# Designing an antibody Fv against cold shock-like protein CspA

Target, CspA from Pseudomonadota: MPTGTVKWFNDAKGFGFIQPDGGGPDAFAHFSAIEGEGFKSLKEGARVSFELNNGAKGLMATHILAERSAALPAQAAQDSPGPVT

Starting Fv, with VH and VL each numbered sequentially: VH: EVQLQESGPSLVKPSQTLSLTCSVTGDSITRLDWSWIRKFPGNKLEYMGYIDTSGSTYYHPSLKSRISITRDTSKNQYYLQLNSVTTEDTATYYCARGKGAYWGQGTSVTVSS VL: DIVLTQSPATLSVTPGDSVSLSCRASQSVDYILHWYQQKSHESPRLLIKYADIRESGIPSRFSGSGSGTDFTLSINSVETEDFGMYFCQQLWTLPFTFGGGTKLEIK

Modelled complex:
């Protein structure tokens, strides 16, 4: 499963871009492709897993699963596996 | 293999509440979003709403006042409740994985006196 | 709400013909447009996602094209198993909406 980091995401427009870990072009991310908790949005710098699709219009990310920030009452520490899927 | 199966009454009287169950096997309902979609007579499809991995929901604005989507993670089931039904709610109701990636078999519901 | 208009409503063809089905949006949906097939007594099946990406397991005779407001589903050399209803769906903005469908039937 490809992984990457959210480069940016515009909540008002409902889309943004993910930088794949292996390098290469940024992948387009639309809110309709986001799975997971809460409002369908991505935070800049968030770690995500996704499917990568190469269409005529460039790379598109689908089945995007974003890292959940506070899965437990206490915040997941940097050393906790909880913040990373 | 993921399977989705709708169940519930095939006949509901006007003004009553329609309650449907989607039983999911082959995947956990906490891993992805799960949708309800209905198909009216005449082949019109309407996206009713979804429940996400945390149990939060989205509802179609025209249904917001009378729809509820819930889940029971221990049974791996999620539910549709539609209050105050009319004959206009007669349709085939589908549960679906994600926002339409894979659909259940559908259950036909008639609203009639 | 974004209205999707599918045309023609019915398309009668002989197996082996190549066909194109149209989906037109009332406003731009970029390329966030899916195509579904529904045969008699079956549930809908996702064919094409995001305008031109074939879902896994879908035969290569199905292809999609278009962006913005005009989209096309093409079936190269229709097979007897392809007859049924075809729906487009936009997921660009909520509420997600479907087209009214095109019935592909044997001539």
């Amino acid at each position: 499963m490809p992984t990457g980091t959210v480069k940016w995401f515009n909540d008002a427009k409902g889309f943004g871009f993910i930088q794949p870990d292996g390098g290469g072009p940024d992948a387009f991310a639309h809110f309709s492709a986001i799975e997971g908790e809460g409002f369908k949005s991505l935070k800049e710098g968030a770690r995500v897993s996704f499917e990568l699709n190469n269409g005529a219009k460039g790379l598109m990310a689908t089945h995007i699963l974003a890292e959940r920030s506070a899965a437990l009452p206490a915040q997941a520490a940097q050393d906790s596996p909880g913040p990373v899927t | 293999e993921v399977q989705l199966q709708e169940s519930g009454p095939s006949l509901v009287k006007p003004s009553q509440t329609l309650s449907l169950t989607c039983s999911v096997t082959g995947d956990s309902i906490t891993r992805l979003d799960w949708s309800w979609i209905r198909k009216f007579p005449g082949n019109k499809l309407e996206y009713m709403g979804y429940i996400d991995t945390s149990g939060s929901t989205y509802y179609h604005p025209s249904l917001k006042s009378r729809i509820s989507i819930t889940r029971d993670t221990s049974k791996n089931q999620y539910y549709l409740q539609l209050n105050s039904v009319t004959t206009e709610d007669t349709a085939t109701y589908y549960c679906a994985r994600g926002k339409g990636a894979y659909w259940g078999q559908g259950t036909s519901v008639t609203v009639s006196s | 709400d974004i209205v999707l208009t599918q045309s023609p409503a019915t398309l009668s063809v002989t197996p082996g013909d190549s066909v194109s089905l149209s989906c037109r949006a009332s406003q731009s949906v970029d390329y966030i447009l899916h195509w579904y097939q529904q045969k008699s007594h079956e549930s809908p099946r996702l064919l094409i996602k995001y305008a031109d990406i074939r879902e896994s397991g879908i035969p290569s005779r199905f292809s999609g094209s278009g962006s913005g407001t005009d989209f096309t589903l093409s079936i190269n050399s229709v097979e007897t198993e392809d007859f049924g209803m075809y729906f487009c769906q936009q997921l660009w903005t909520l509420p997600f909406t479907f087209g009214g469908g095109t019935k592909l039937e044997i001539k």

All structures and binding effects described here, however plausible, are computed and have not been measured.

## Design 1

VH Thr53→Gln, in CDR-H2, leaves predicted binding about the same. The starting Fv has no dependable modelled pose, whereas here Gln53 rests against target Gly36. That contact brings no clear benefit, and the starting Fv remains the template.

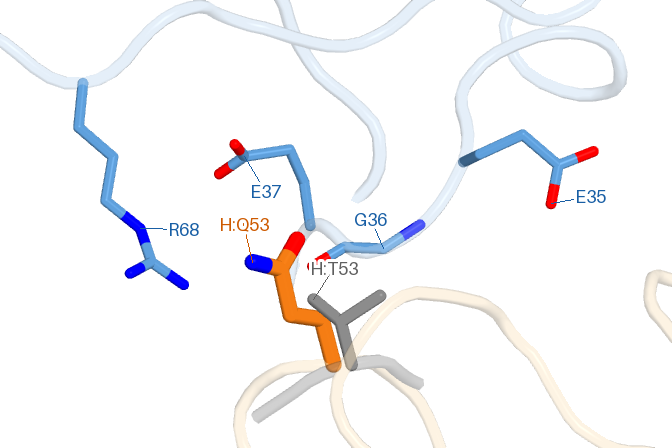
VH Thr53→Gln near target Glu35, Gly36 and Glu37, with the old side chain gray, the new one orange and target residues blue. Here and below, any dashes link polar atoms that lie close in one sampled model; the description keeps to bonds found in a majority of the models.

## Design 2

VL Asp52→Phe with Ile53→Thr is predicted to weaken binding. These CDR-L2 mutations trade a charge for an aromatic ring and a hydrophobic side chain for a small polar one. Neither this design nor the template docks reliably, so contacts cannot explain the loss.

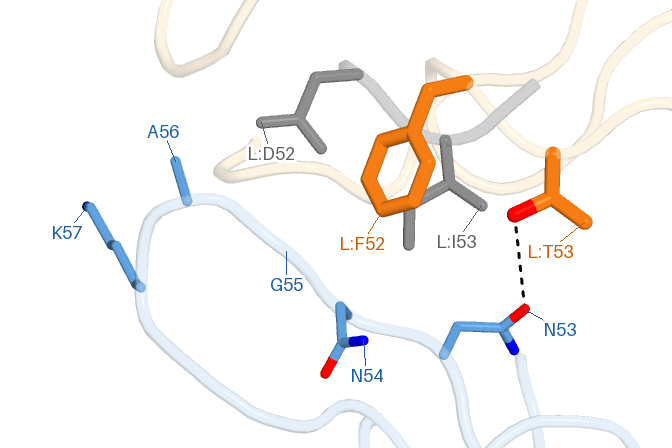
VL Asp52→Phe and Ile53→Thr beside the target stretch from Asn53 to Lys57.

## Design 3

VL Ala51→Val with Ile53→Leu is predicted to boost binding. A defined pose emerges, with CDR-L2 Leu53 lying against target Asn53 and Gly55. Val51 makes no consistent contact, though it could act by shaping the loop. The two effects cannot be separated, and both mutations enter the template.

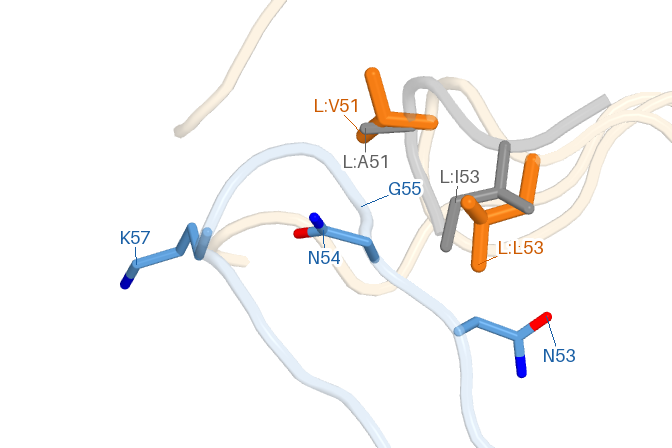
VL Ala51→Val and Ile53→Leu with target Asn53, Asn54, Gly55 and Lys57.

## Design 4

VH Ala101→Asp with VL Thr93→Gly scores below the template. Before the change, Ala101 in CDR-H3 has no lasting target contact, and Thr93 in CDR-L3 only grazes target Phe31. The pose becomes uncertain, which such marginal contacts do not explain.

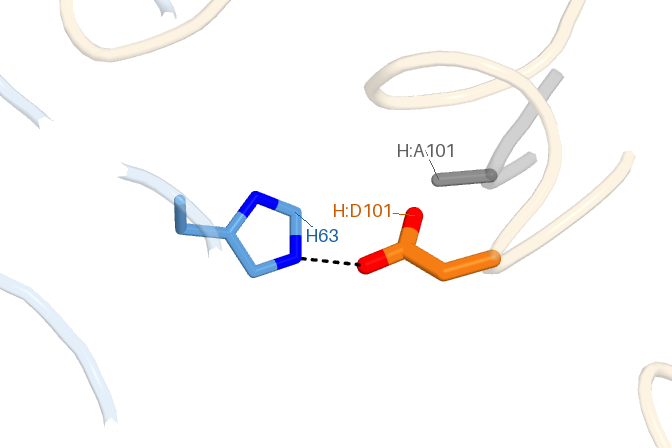
VH Ala101→Asp near target His63.

## Design 5

Combining VH Tyr50→Asn and Asp52→Pro with VL Asp30→Asn and Ile32→Leu is predicted to diminish binding. In the template's CDR-H2, Tyr50 leans on target Phe39, and Asp52 skims Gly36, Gly38 and Phe39. In CDR-L1, Asp30 forms a salt bridge with target Lys57, and Ile32 sits against His30. The design removes a ring, constrains a backbone and neutralizes a charge all at once, so its lack of a settled pose cannot be traced to one mutation.

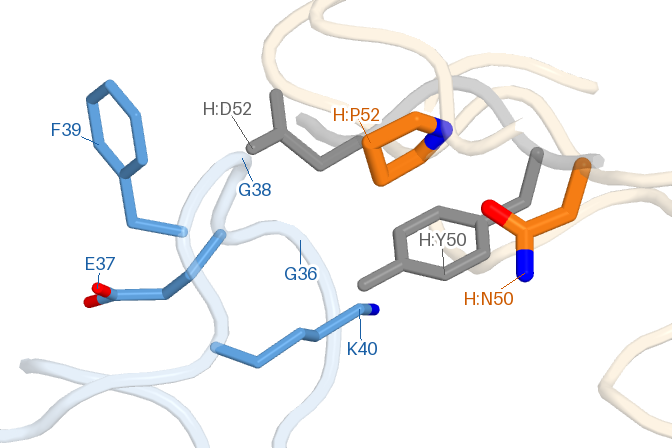
VH Tyr50→Asn and Asp52→Pro beside the target loop from Gly36 to Lys40.

## Design 6

With VH Asp33→Phe and Ala101→Asp plus VL Tyr31→Phe and Leu53→Ile, the Fv is predicted to bind worse. In the template, CDR-H1 Asp33 lies against target Glu35 and bonds to it backbone to backbone, while VH Ala101 is free of steady contacts. VL Tyr31 meets target Phe28, Lys57 and Met60, and VL Leu53 meets Asn53 and Gly55. The new design cannot be placed reliably. A bulky ring at VH 33 may crowd the Glu35 loop, but that mutation is not isolated.

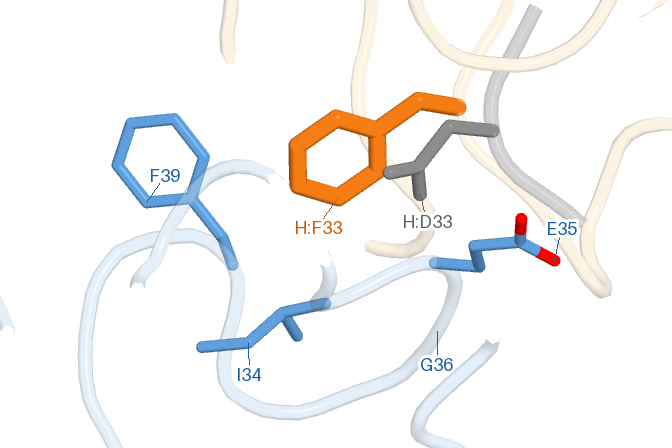
VH Asp33→Phe with target Ile34, Glu35, Gly36 and Phe39.

## Design 7

VL Trp92→Tyr, in CDR-L3, is predicted to bind more weakly. Trp92 covers target Phe15 and His30, and its backbone hydrogen-bonds to His30. With tyrosine the pose is no longer well defined. In this template, the smaller ring may cover that aromatic patch less well.

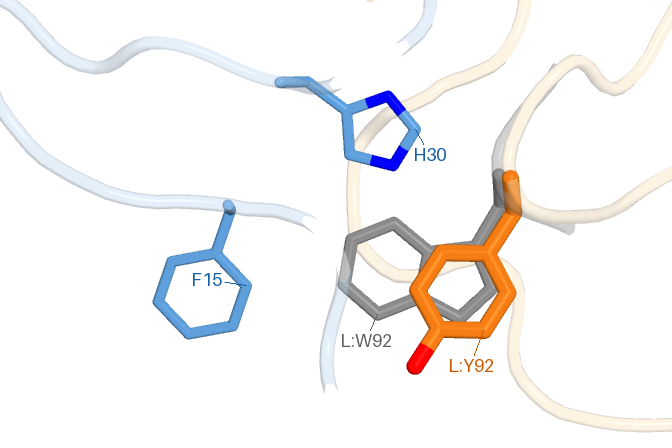
VL Trp92→Tyr next to target Phe15 and His30.

## Design 8

VL Tyr31→Phe, Leu53→Ile and Thr93→Ser together are predicted to strengthen binding. Phe31 keeps the tyrosine's contacts with target Phe28, Lys57 and Met60, suggesting that this largely nonpolar site has no need of a hydroxyl. The restored Ile53 meets target Asn53 and Gly55 as leucine did, and Ser93 gives up a faint contact with target Phe31. Elsewhere, VL Glu55 gains a hydrogen bond to target His63. No single mutation can take the credit, and all three are carried forward.

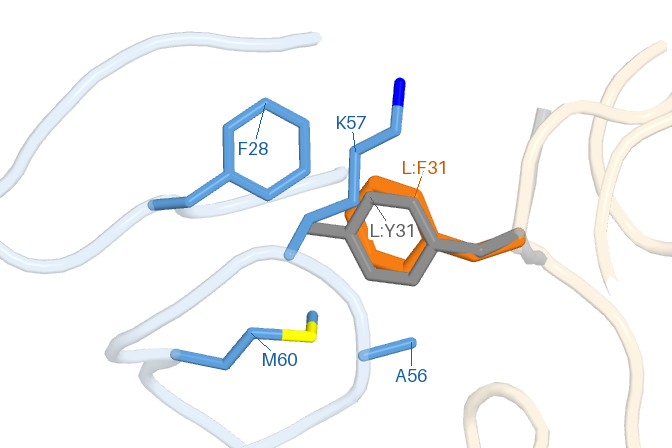
VL Tyr31→Phe among target Phe28, Ala56, Lys57 and Met60.

## Design 9

VH Asp33→Arg with Ala101→Ser scores far below the template. Asp33 has close contact and a backbone bond with target Glu35, whereas Ala101 only brushes Glu35 and His63. Arginine might seem a natural partner for glutamate, yet no reliable pose remains. As with phenylalanine, a large side chain at VH 33 may not fit, although Ser101 could also contribute.

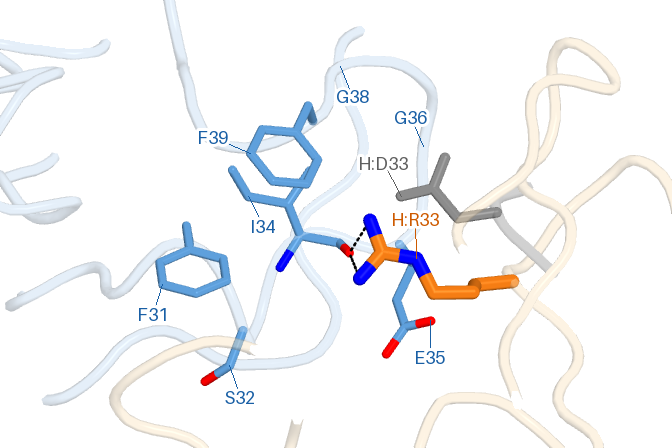
VH Asp33→Arg with target Phe31, Ser32, Glu35, Gly36 and Phe39.

## Design 10

VH Ala101→Asp with VL Asp30→Ile, Trp92→Tyr and Ser93→Gly is predicted to bind more tightly. Asp101 turns a glancing contact into a hydrogen bond with target His63. Ile30 gives up the salt bridge to target Lys57 and lightly touches Phe15 and Phe28. Tyr92 bonds to target His30 through its backbone, where Trp92 rested against it, and also reaches Thr85. Gly93 skims target Phe31, Pro83 and Thr85, where serine had no regular contact.

The pose shifts as well. VH Leu32 gains target His63, while VH Tyr50 leaves Phe39 and VH Asp52 loses contact with Gly38. VH Asp33 bonds differently to target Glu35, with their like charges now close. Asp101, Tyr92 and Gly93 all appear in earlier losing designs, so their value seems to depend on context. All four mutations join the template.

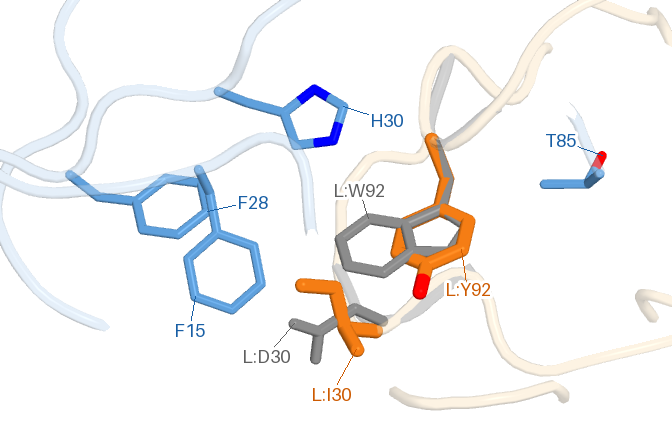
VL Trp92→Tyr and Asp30→Ile with target Phe15, Phe28, His30 and Thr85, the old binder laid onto the new pose.

## Design 11

VH Tyr50→Phe with VL Gly93→Ala and Leu94→Ile is predicted to weaken binding sharply. Phe50 keeps its contacts with target Lys40 and Pro81, and Ala93 keeps the glycine's light ones. The visible change is at CDR-L3 position 94, where leucine nestles among target Phe31, Pro81, Gly82 and Val84 and makes backbone bonds to Pro83 and Thr85. Isoleucine loses those bonds and Gly82. VL Ile2 also loses target Thr85, and VL Phe96 loses Ser32. Branching close to the backbone may disturb the pairing with the target's tail, though the other mutations are not ruled out.

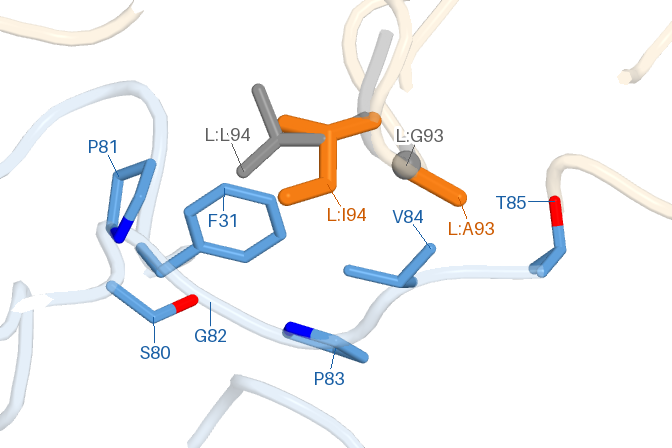
VL Leu94→Ile and Gly93→Ala with target Phe31 and the stretch from Ser80 to Thr85.

## Design 12

VL Val51→Ala with Leu94→Arg is predicted to bind much worse. Either residue at 51 just grazes target Lys57. Arg94 retains only target Phe31, losing all of leucine's contacts with the tail. VH Tyr50 and Tyr58 also lose target Pro81, and VL Ile2 loses Thr85. A long, charged side chain probably suits this nonpolar site poorly.

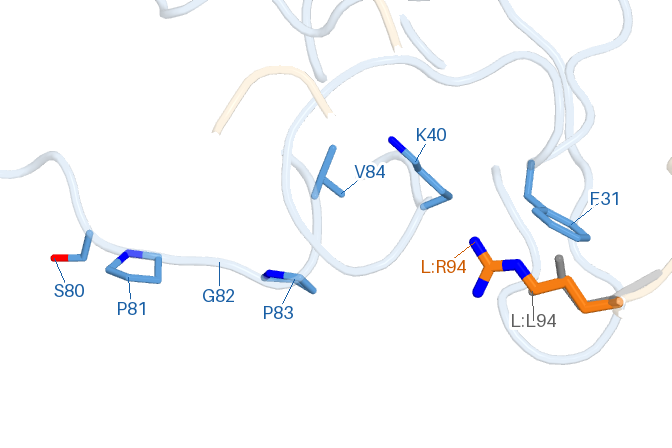
VL Leu94→Arg with target Phe31, Lys40 and Ser80 through Val84.

## Design 13

VH Ser54→Gly, in CDR-H2, scores above the template. Serine presses against target Glu37, while glycine makes only slight contact, and neighboring VH Thr53 gains a hydrogen bond to the Glu37 backbone. Removing the side chain probably gives the loop the room or flexibility to form that bond. Gly54 is kept.

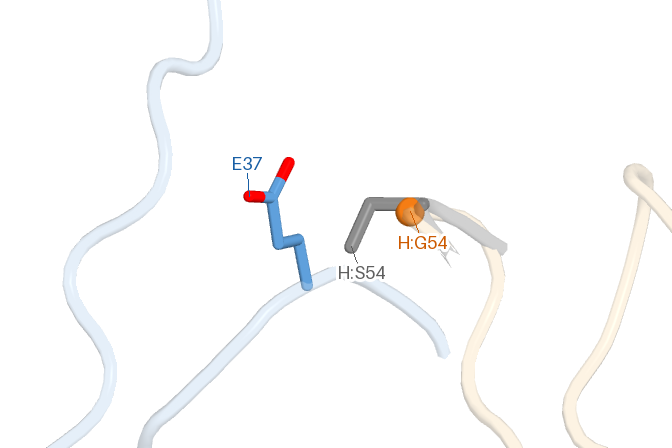
VH Ser54→Gly beside target Glu37.

## Design 14

VL Ile32→Tyr, Leu91→Asn and Leu94→Ser are predicted to diminish binding greatly. In the template, Ile32 fits against target Phe28 and His30, CDR-L3 Leu91 contacts Ser32 and bonds to it through the backbone, and Leu94 holds Phe31 and the tail. The design has no trustworthy pose. Replacing these aliphatic side chains with bulkier or more polar ones plausibly undoes the fit, but their separate roles are unresolved.

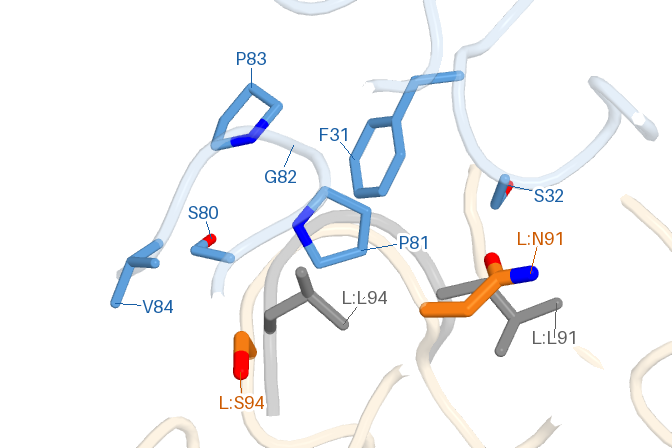
VL Leu94→Ser and Leu91→Asn with target Phe31, Ser32 and Ser80 through Val84, the variant laid onto the earlier pose.

## Design 15

VH Thr53→His is predicted to bind more weakly. Histidine contacts target Gly36 and Glu37 but lacks threonine's bond to the Glu37 backbone, and VH Asp52 loses Gly36. New bonds from VH Lys99 to the target Ser32 backbone and from the VL Gly66 backbone to target Lys57 do not compensate. Glutamine is neutral in Design 1, so threonine's advantage may depend on the bond seen since Design 13.

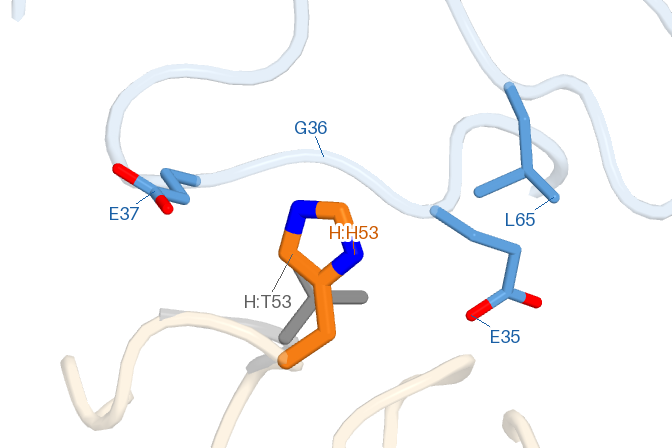
VH Thr53→His with target Glu35, Gly36, Glu37 and Leu65.

## Design 16

VH Lys99→Ala, in CDR-H3, scores far below the template. The lysine's only notable interaction is a seemingly unfavorable approach to target Lys40, yet removing it leaves the pose unresolved. The contacts do not explain this result, though Lys99 may support the shape of its loop.

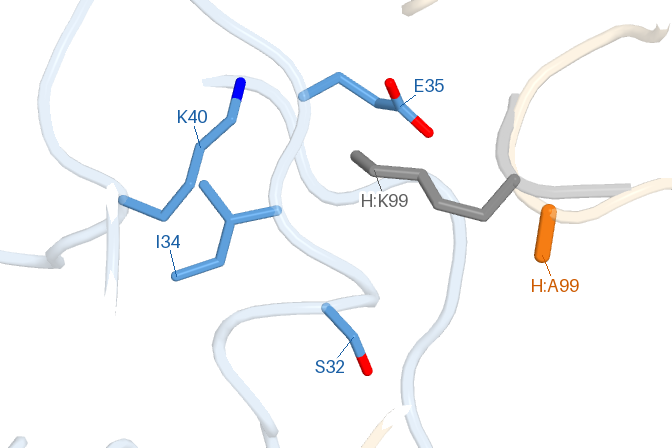
VH Lys99→Ala with target Ser32, Ile34, Glu35 and Lys40, the variant laid onto the earlier pose.

## Design 17

VH Gly98→Ser, in CDR-H3, is predicted to boost binding. Glycine has no steady contact, whereas serine hydrogen-bonds to target Glu35, a natural partner for a small hydroxyl group. VH Asp33 gains a bond to the target Gly36 backbone, the VL Gly66 backbone bonds to target Lys57, and VH Lys99 no longer sits close to target Lys40. The new bond and these adjustments probably share in the gain, and Ser98 is kept.

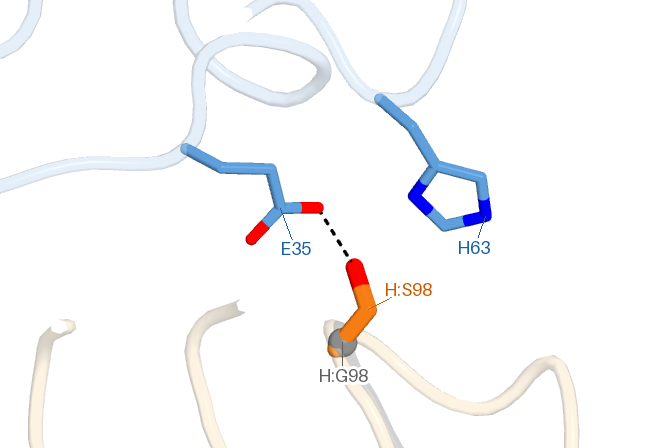
VH Gly98→Ser with target Glu35 and His63.

## The resulting Fv

Design 17 is the best overall, with a confidently modelled interface and far stronger predicted binding than the start. It carries VH Ser54→Gly, Gly98→Ser and Ala101→Asp, and VL Asp30→Ile, Tyr31→Phe, Ala51→Val, Trp92→Tyr and Thr93→Gly.

Its sequence: VH: EVQLQESGPSLVKPSQTLSLTCSVTGDSITRLDWSWIRKFPGNKLEYMGYIDTGGSTYYHPSLKSRISITRDTSKNQYYLQLNSVTTEDTATYYCARSKGDYWGQGTSVTVSS VL: DIVLTQSPATLSVTPGDSVSLSCRASQSVIFILHWYQQKSHESPRLLIKYVDIRESGIPSRFSGSGSGTDFTLSINSVETEDFGMYFCQQLYGLPFTFGGGTKLEIK

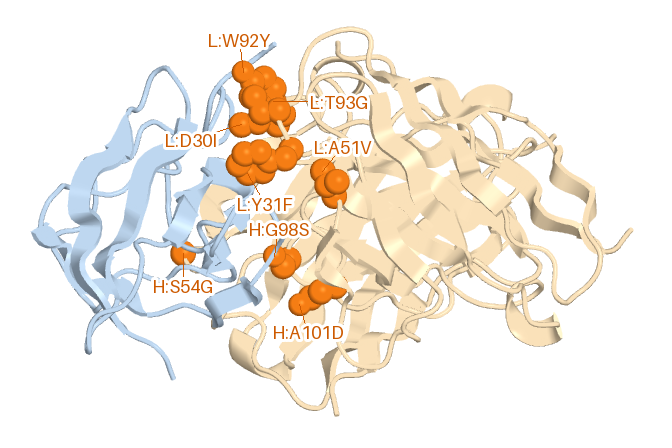
The whole complex, with the target pale blue, the binder pale orange and side chains that differ from the start as orange spheres.

## What the predictions favor against CspA

On VL, the predictions favor nonpolar side chains against the target's strands and short helix. VL Phe31 and Ile32 cover target Phe28, with the former also reaching Met60 and the latter His30. VL Ile53 lies along target Asn53 to Gly55. In CDR-L3, Leu91 and Tyr92 make backbone bonds to target Ser32 and His30, and Leu94 joins target Phe31 to the tail from Pro81 to Thr85.

On VH, they favor compact polar residues around the target's Glu35 to Lys40 loop. VH Asp33 bonds to that loop and forms a salt bridge with Lys40, Thr53 reaches the Glu37 backbone with Gly54 beside it, and Ser98 bonds to Glu35. Nearby, VH Asp101 engages target His63, and the rings of VH Tyr50 and Tyr58 meet target Pro81.

The predictions argue against VH Lys99→Ala and Thr53→His, each tested alone. They also disfavor large residues at VH 33 and replacements for VL Leu94, although that evidence comes from combined mutations. Charge alone is a poor guide here, and a mutation that scores badly in one template can belong to a better design once its neighbors and the pose change.